Reshaping a nanobody against a Streptomyces NIPSNAP protein

The target is a NIPSNAP domain-containing protein from an unclassified Streptomyces, and the sequence may cover just one domain of it.

Target sequence: MITCHLRYEIDPRQVSAFEEYVTGWIPIVNRLGGTHHGCFLPSEGANDIAYALFSFPSLAAYESYREAIRRDAEARGLWQLSEQTGCIRRFDRTFLRPVTGVTGARATA

The site is helical. One stretch supplies S16, A17, E19, E20, T23, I26, P27 and R31, and another supplies E74, G77, L78, Q80, L81, Q84 and T85. The binder is a nanobody of 114 residues that meets this surface with its CDR2 and CDR3 loops.

Starting nanobody: QVQLVESGGGLVQVGGSLRLSCVVSGSTVDLKPMGWYRQAPGKRREMVADIFLVGVTVYAGSVKGRFTISRDNAKKTSYLQMNNVKPEDTGVYYCRLFNYYDYWGQGTQVTVSS

Co-folded model of the target and the binder:
Amino acid sequence: MITCHLRYEIDPRQVSAFEEYVTGWIPIVNRLGGTHHGCFLPSEGANDIAYALFSFPSLAAYESYREAIRRDAEARGLWQLSEQTGCIRRFDRTFLRPVTGVTGARATA
Amino acid sequence: QVQLVESGGGLVQVGGSLRLSCVVSGSTVDLKPMGWYRQAPGKRREMVADIFLVGVTVYAGSVKGRFTISRDNAKKTSYLQMNNVKPEDTGVYYCRLFNYYDYWGQGTQVTVSS
């Protein structure tokens, strides 16, 4: 299990466009083999930092997902939304090992 | 609960124009991105145009410059203006309300005759 942590630096005048962008990825991740854990917009504090988290069974599954989204029409639409609005100024992608069992007992086969 | 009703389909001559409408109804409908998809006989359903709540529009390459998507949020309606239609535009056109929840209309037939 590998978790992708996305940290976005967004244009604070384009939060509505970014909200459409980041929420649009939820069904795409879920249908292409991932598990989306949520999107987090600026609230208190910095007005231009947002996060998203999703997981895949492995880095190989993530690479297959990356290949699939290159041909995905919904993903293309979201990239064009981002490009036309400039809502994302920069982002960082970090791959992490999740701690399992914190929210429940670890399943043993 | 949420319903999408397409209208405006029919027969149109090559090079002609047609306007499709999609009305969204339901007691708890929030404004969301709207889109139009089409399915030609023997082909997979494909995206034609999307319009986001913030007003950004996206088009399939095959229709760019010929079709225009718009929306009237007060009427909960999406429009697809089809100009300079070609035989390859023939198919069933579906309205879509998407982003988080995914809703489809029943479809309206568009037939382009030579």

All structures and binding effects here are inferred by computation, and none is measured. Numbering runs sequentially along each chain. Every replacement is in the nanobody, and each mutant is made from the best design so far and compared with it.

Do F52Y and N99T make the nanobody a weaker binder? In CDR2, F52 rests against the target's E20, G77, L78 and L81. In CDR3, N99 hydrogen-bonds to the target's T23 and the backbone of E20 and G24. Yes, it is predicted to be far weaker, with no reliable placement on the target. An added hydroxyl at 52 or lost hydrogen bonds at 99 could be responsible.

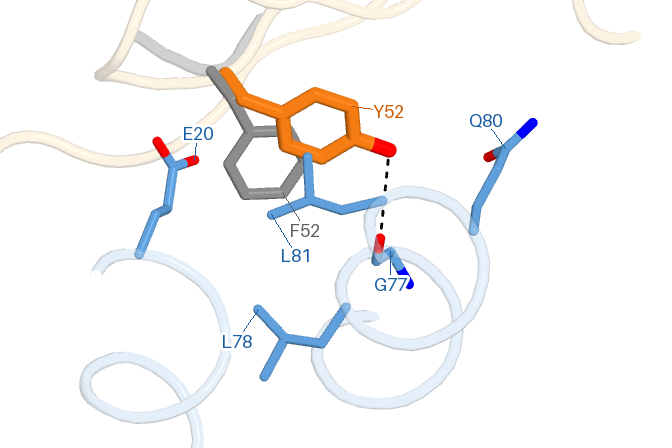
F52Y is shown with the old side chain gray, the new one orange, and the target's E20, G77, L78, Q80 and L81 blue. Only one of the repeated predictions is pictured each time, with dashes for its possible hydrogen bonds; only those that persist from model to model count as bonds in the text.

Does F52Y weaken the interaction when paired with N99V? The same phenylalanine contacts and asparagine hydrogen bonds are at stake. Yes, the predicted interaction weakens greatly, and the binding position is again uncertain. Valine has no hydrogen-bonding side chain, but tyrosine is common to both mutants, so the cause remains open.

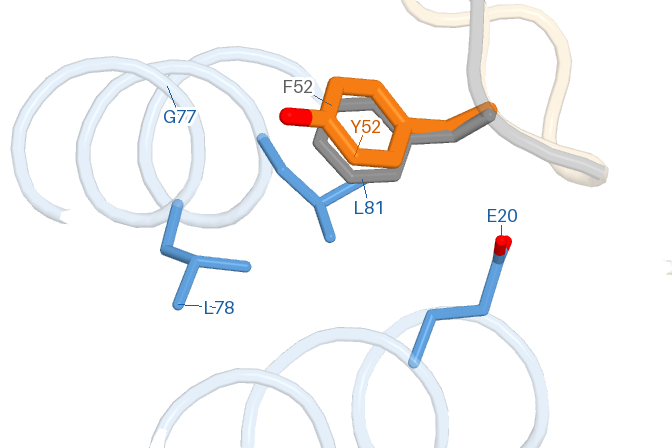
F52Y is shown near the target's E20, G77, L78 and L81, with the mutant laid onto the earlier design's pose.

Were the nanobody to carry V58L and F98R, how would it fare? V58 in CDR2 lies against the target's G77 and Q80, while F98 in CDR3 has no lasting partner. It would likely do better, and both replacements are carried forward. L58 keeps the same neighbors, and R98 joins the nanobody's R96 in forming a salt bridge to the target's E74. That charge pairing may outweigh the lost contacts of F52 with L78 and of N99 with T23, though leucine could also contribute.

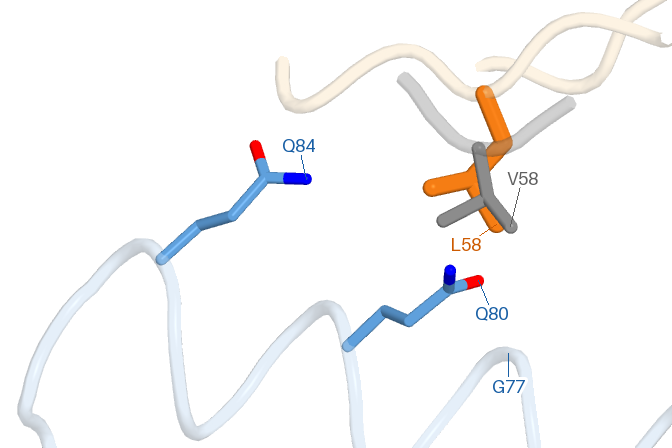
V58L is shown beside the target's G77, Q80 and Q84.

Can the mutant with F52W and V56I out-bind the best design so far? F52 now touches the target's E20 and L81, and V56, also in CDR2, touches L81 and Q84. No, it is predicted to fall far short, and no dependable complex emerges. Both side chains grow, which may crowd the target's L81.

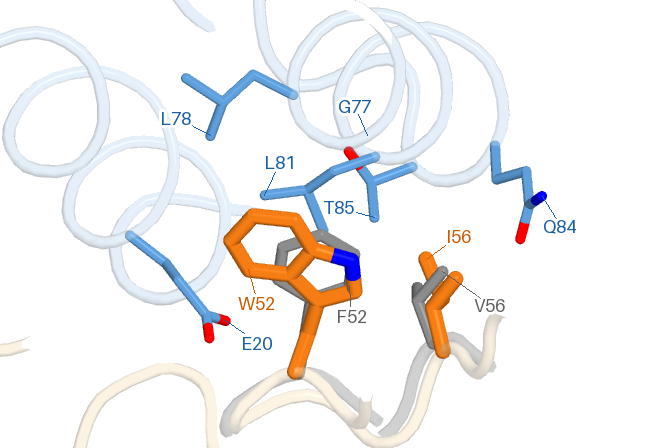
F52W and V56I are shown among the target's E20, G77, L78, L81, Q84 and T85.

With V54E and Y100F, which way would binding move? V54 in CDR2 covers the target's S16 and A17 and bonds to E20 through its backbone, while Y100 in CDR3 leans on I26. It would most likely move sharply downward, and the model cannot settle on a position. Glutamate at 54 may repel the target's E20, although the loss of tyrosine's hydroxyl is not tested separately.

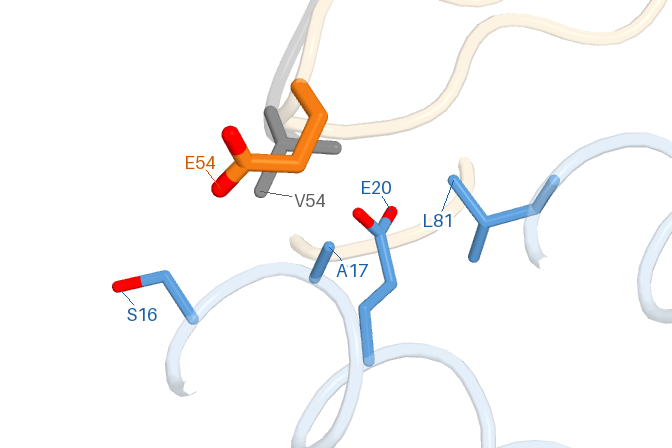
V54E is shown near the target's S16, A17, E20 and L81.

Do F52W and L58F strengthen binding? F52 sits against the target's E20 and L81, and L58 against G77 and Q80. No, predicted binding gets much weaker, with no trustworthy arrangement of the pair. Two bulkier aromatic side chains may hold CDR2 away from the helix.

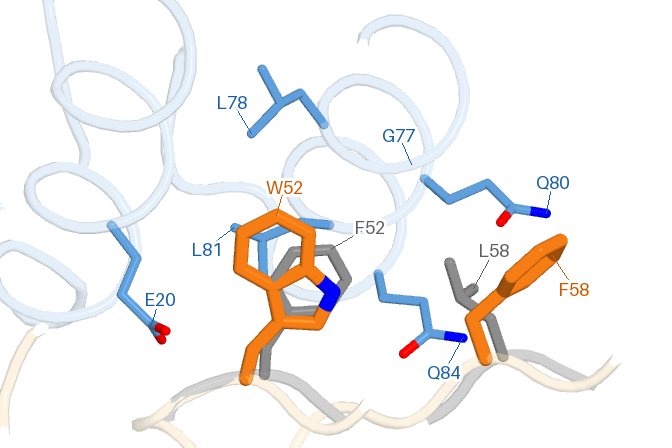
F52W and L58F are shown with the target's E20, G77, L78, Q80, L81 and Q84.

Does Y100L make the nanobody a weaker binder? The tyrosine's one steady partner is the target's I26. No, predicted binding is about unchanged, and Y100 stays. Leucine only grazes I26, which suggests that the ring contributes little in this design.

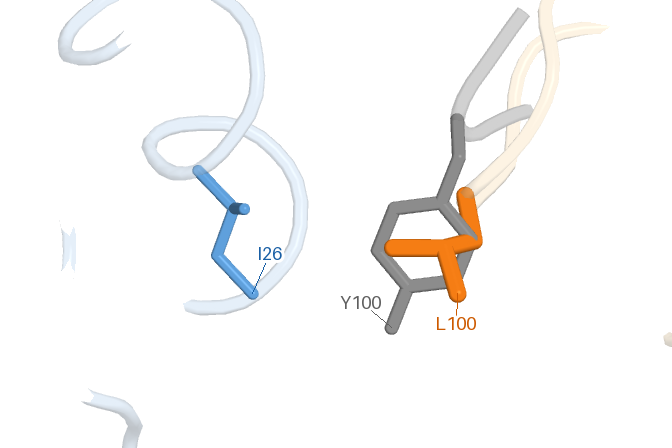
Y100L is shown next to the target's I26.

Does F52L weaken the interaction? The phenylalanine presses against the target's E20 and L81. Yes, the modelled interaction weakens drastically, and the nanobody has no clear placement. This single replacement shows that being hydrophobic is not enough here. The size and flat shape of the ring probably matter.

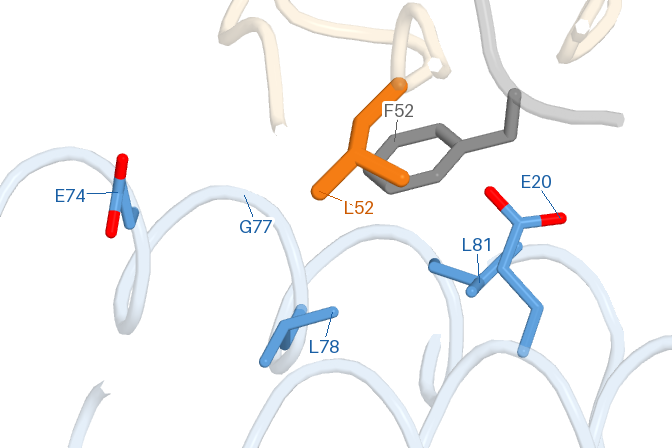
F52L is shown among the target's E20, E74, G77, L78 and L81.

Were the nanobody to carry V54S and R98L, how would it fare? V54 touches the target's S16 and A17, and R98 pairs with E74. It would likely do far worse. S54 keeps the backbone bond to E20 and adds another hydrogen bond to it, but leaves S16 and A17, while L98 only brushes E74. The nanobody's V56 shifts from Q84 to T85, and L58 reaches Q84. These gains apparently cannot repay the lost packing and salt bridge.

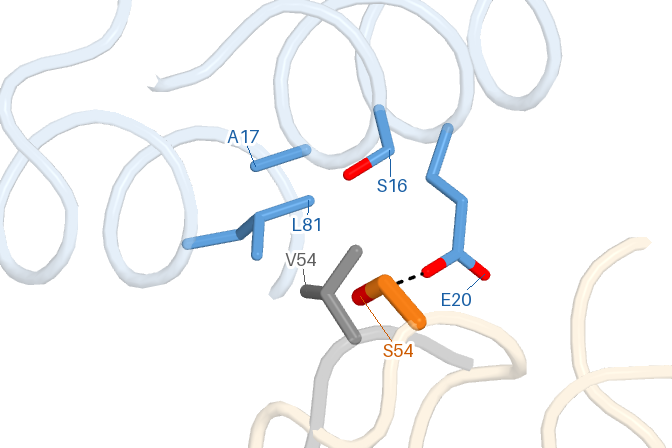
V54S is shown near the target's S16, A17, E20 and L81.

Can the mutant with F52S and L58F out-bind the best design so far? F52 contacts the target's E20 and L81, and L58 contacts G77 and Q80. No, it is expected to fall well short, and its position is unresolved. Serine probably leaves a gap that a new ring at 58 cannot make up for.

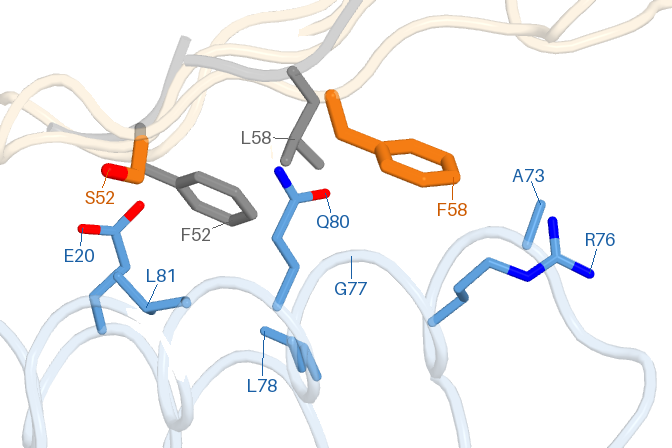
F52S and L58F are shown with the target's E20, A73, R76, G77, L78, Q80 and L81.

With P33L and L53R, which way would binding move? P33 in CDR1 skims the target's E20, and L53 in CDR2 bonds to E20 through its backbone. It would most likely move upward, and both replacements are kept. Their own contacts are unchanged, but the nanobody's K32 gains a salt bridge to the target's E19. Removing proline may let CDR1 adjust, and arginine may suit this acidic patch, but their effects cannot be separated.

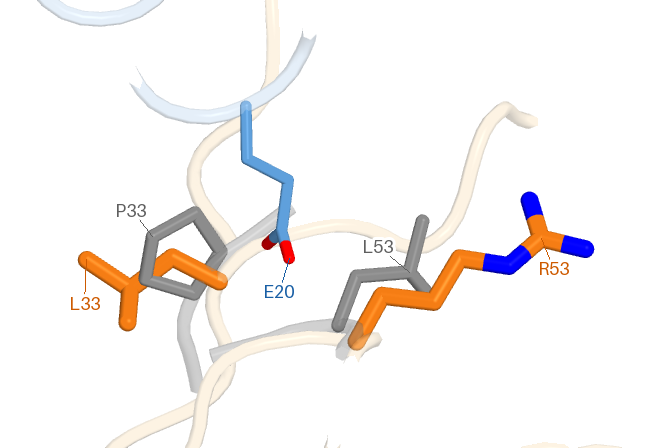
P33L and L53R are shown beside the target's E20.

Do L33D and R98H strengthen binding? L33 lies at the edge of the target's E20, and R98 forms a salt bridge with E74. No, predicted binding gets far weaker, and no convincing complex forms. Aspartate brings negative charge toward E20, while histidine is shorter than arginine and mostly neutral, so either could hurt.

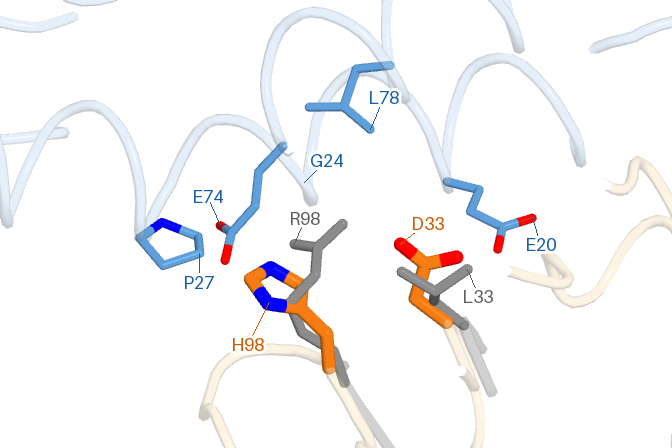
L33D and R98H are shown with the target's E20, G24, P27, E74 and L78.

Does Y100L make the nanobody a weaker binder now that L33 and R53 are present? Y100 still rests on the target's I26. No, it is predicted to be stronger, and this mutant becomes the best design so far. Leucine now sits properly against I26, and the nanobody's R98 adds packing with E74. The same replacement tied earlier, so its value seems to depend on the surrounding loops.

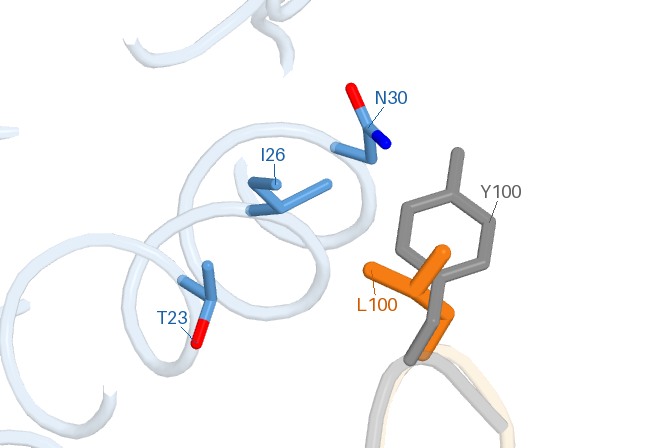
Y100L is shown near the target's T23, I26 and N30.

Do V54L and L100Q weaken the interaction? V54 lies over the target's S16 and A17, and L100 against I26. Yes, the predicted interaction weakens greatly, and the nanobody sits differently. L54 keeps the backbone bond to E20 but now touches E19 and E20, while Q100 moves to R31. Extra bulk at 54 or polarity at 100 may dislodge it.

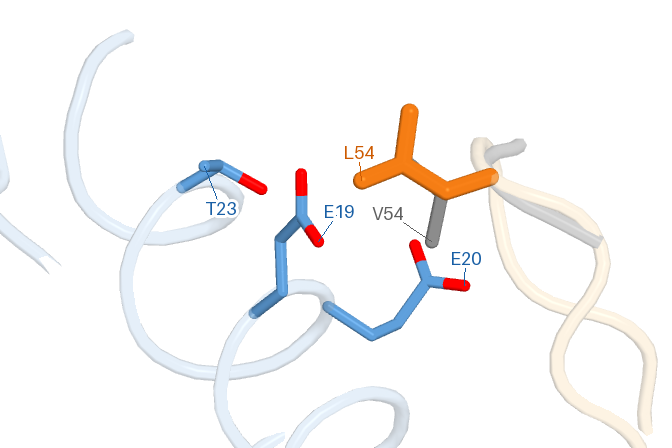
V54L is shown near the target's E19, E20 and T23, with the old binder laid onto the new pose.

Were the nanobody to carry K32H and R53S, how would it fare? K32 pairs with the target's E19, and R53 bonds to E20 through its backbone. It would likely be on par, so neither replacement is kept. H32 touches E20 and T23, and S53 adds a hydrogen bond to E20. L33 takes up a backbone bond to E20 as V54 loses one, F52 meets G77, L100 meets T23, and R98 packs less against E74. These exchanges seem to balance the loss of two positive charges.

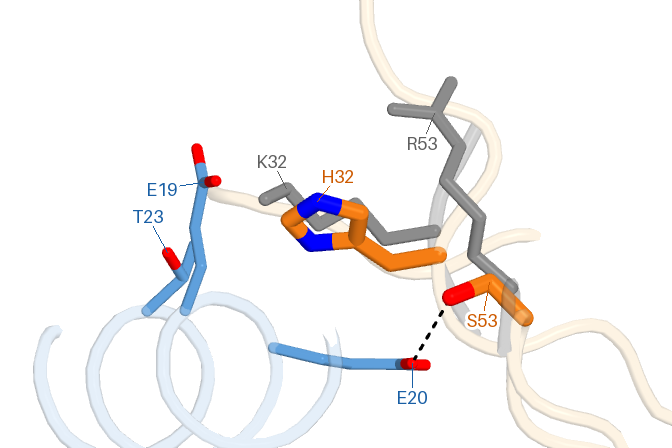
K32H and R53S are shown with the target's E19, E20 and T23.

Can the mutant with K32R and R96E out-bind the best design so far? K32 and R96 form salt bridges with the target's E19 and E74, respectively. No, it is predicted to fall short. R32 rests on T23, and E96 has no steady partner. Both bridges disappear, and since the previous mutant tolerates losing the first, the charge reversal near E74 is the likelier cause.

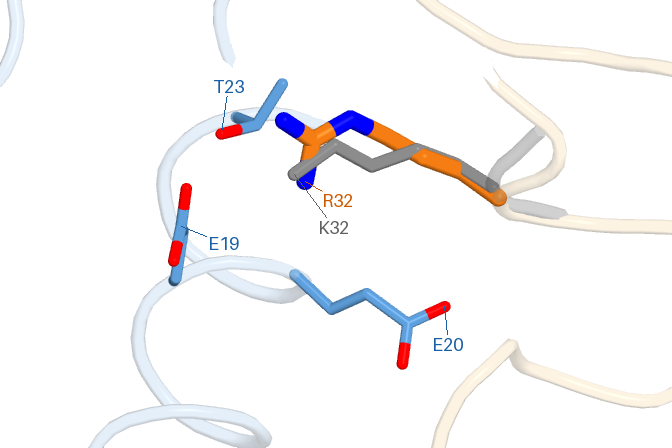
K32R is shown near the target's E19, E20 and T23.

With L33T and L100F, which way would binding move? L33 is in slight contact with the target's E20, and L100 sits against I26. It would most likely move steeply downward. T33 and F100 keep those same partners, so the contacts do not explain the drop.

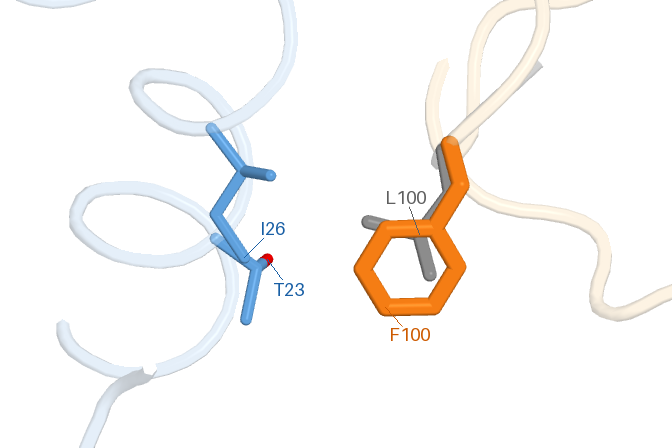
L100F is shown beside the target's T23 and I26.

Do T28D and T57A strengthen binding? T28 in CDR1 has no regular contact with the target, and T57 in CDR2 only grazes Q84. Yes, predicted binding strengthens, and both are carried forward. Neither gains a partner. The nanobody's K32 now touches the target's E20, and R98 trades its packing against E74 for P27 while keeping the salt bridge. Any benefit is probably indirect, perhaps through loop shape.

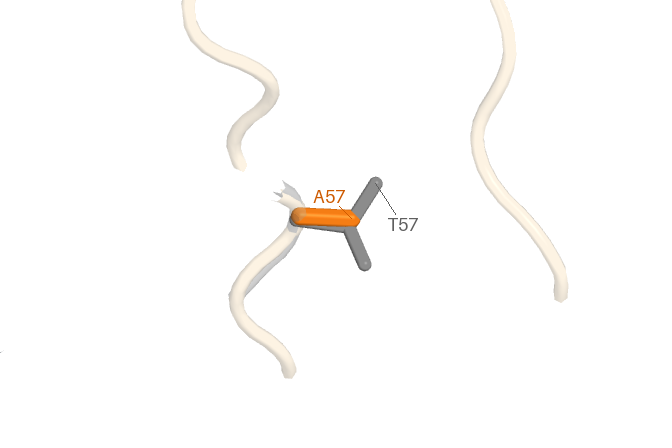
T57A is shown with no target residue close enough to be drawn.

Do V56I and L100Y make the nanobody a weaker binder? V56 touches the target's L81 and Q84, and L100 touches I26. Yes, it is predicted to be far weaker. I56 additionally reaches T85, and Y100 still meets I26, while R98 moves away from P27 and the like-charged R31. The larger side chains may shift the fit, and the tyrosine's part would agree with leucine's earlier gain at 100.

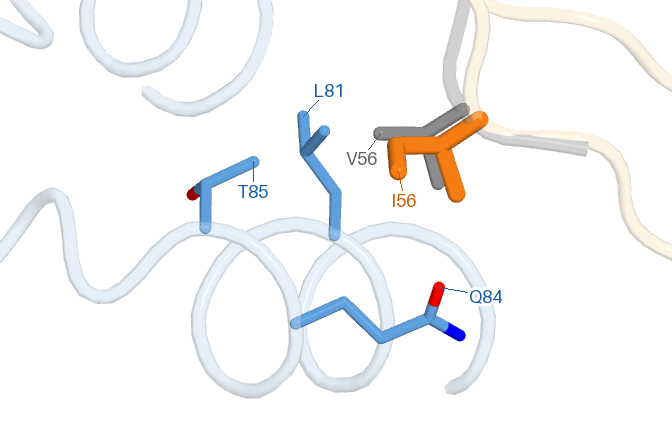
V56I is shown against the target's L81, Q84 and T85.

The best design overall carries T28D, P33L, L53R, T57A, V58L, F98R and Y100L. It is predicted to bind far better than the starting nanobody, with a confidently modelled interface.

Final nanobody: QVQLVESGGGLVQVGGSLRLSCVVSGSDVDLKLMGWYRQAPGKRREMVADIFRVGVALYAGSVKGRFTISRDNAKKTSYLQMNNVKPEDTGVYYCRLRNLYDYWGQGTQVTVSS

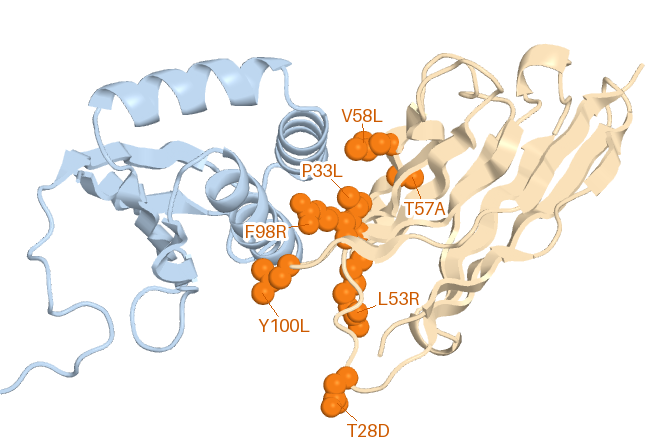
The final complex is shown with the target pale blue, the nanobody pale orange, and side chains that differ from the start as orange spheres.

The predictions favor a snug, largely hydrophobic CDR2. At its center is F52, against the target's E20, G77, L78 and L81. Every mutant that replaces it fares far worse, although only leucine is tried alone. Around it, the favored residues are V54 over S16 and A17, V56 against L81 and Q84, and L58 against G77 and Q80, with the backbone at 53 and 54 hydrogen-bonding to E20.

In CDR3, the predictions favor arginines at 96 and 98 to pair with the target's E74, even though R98 also lies near the positive R31. At 100 they favor leucine against I26, once the other loops suit it. The salt bridge from the nanobody's K32 to E19 appears dispensable and is absent from the final model.

The predictions argue against acidic side chains facing the target's E20 or E74, extra bulk at nanobody positions 52, 54 and 56, a ring at 58, and the loss of arginine at 98. Most of these warnings come from paired replacements, so they apply more firmly to the combinations than to any one residue.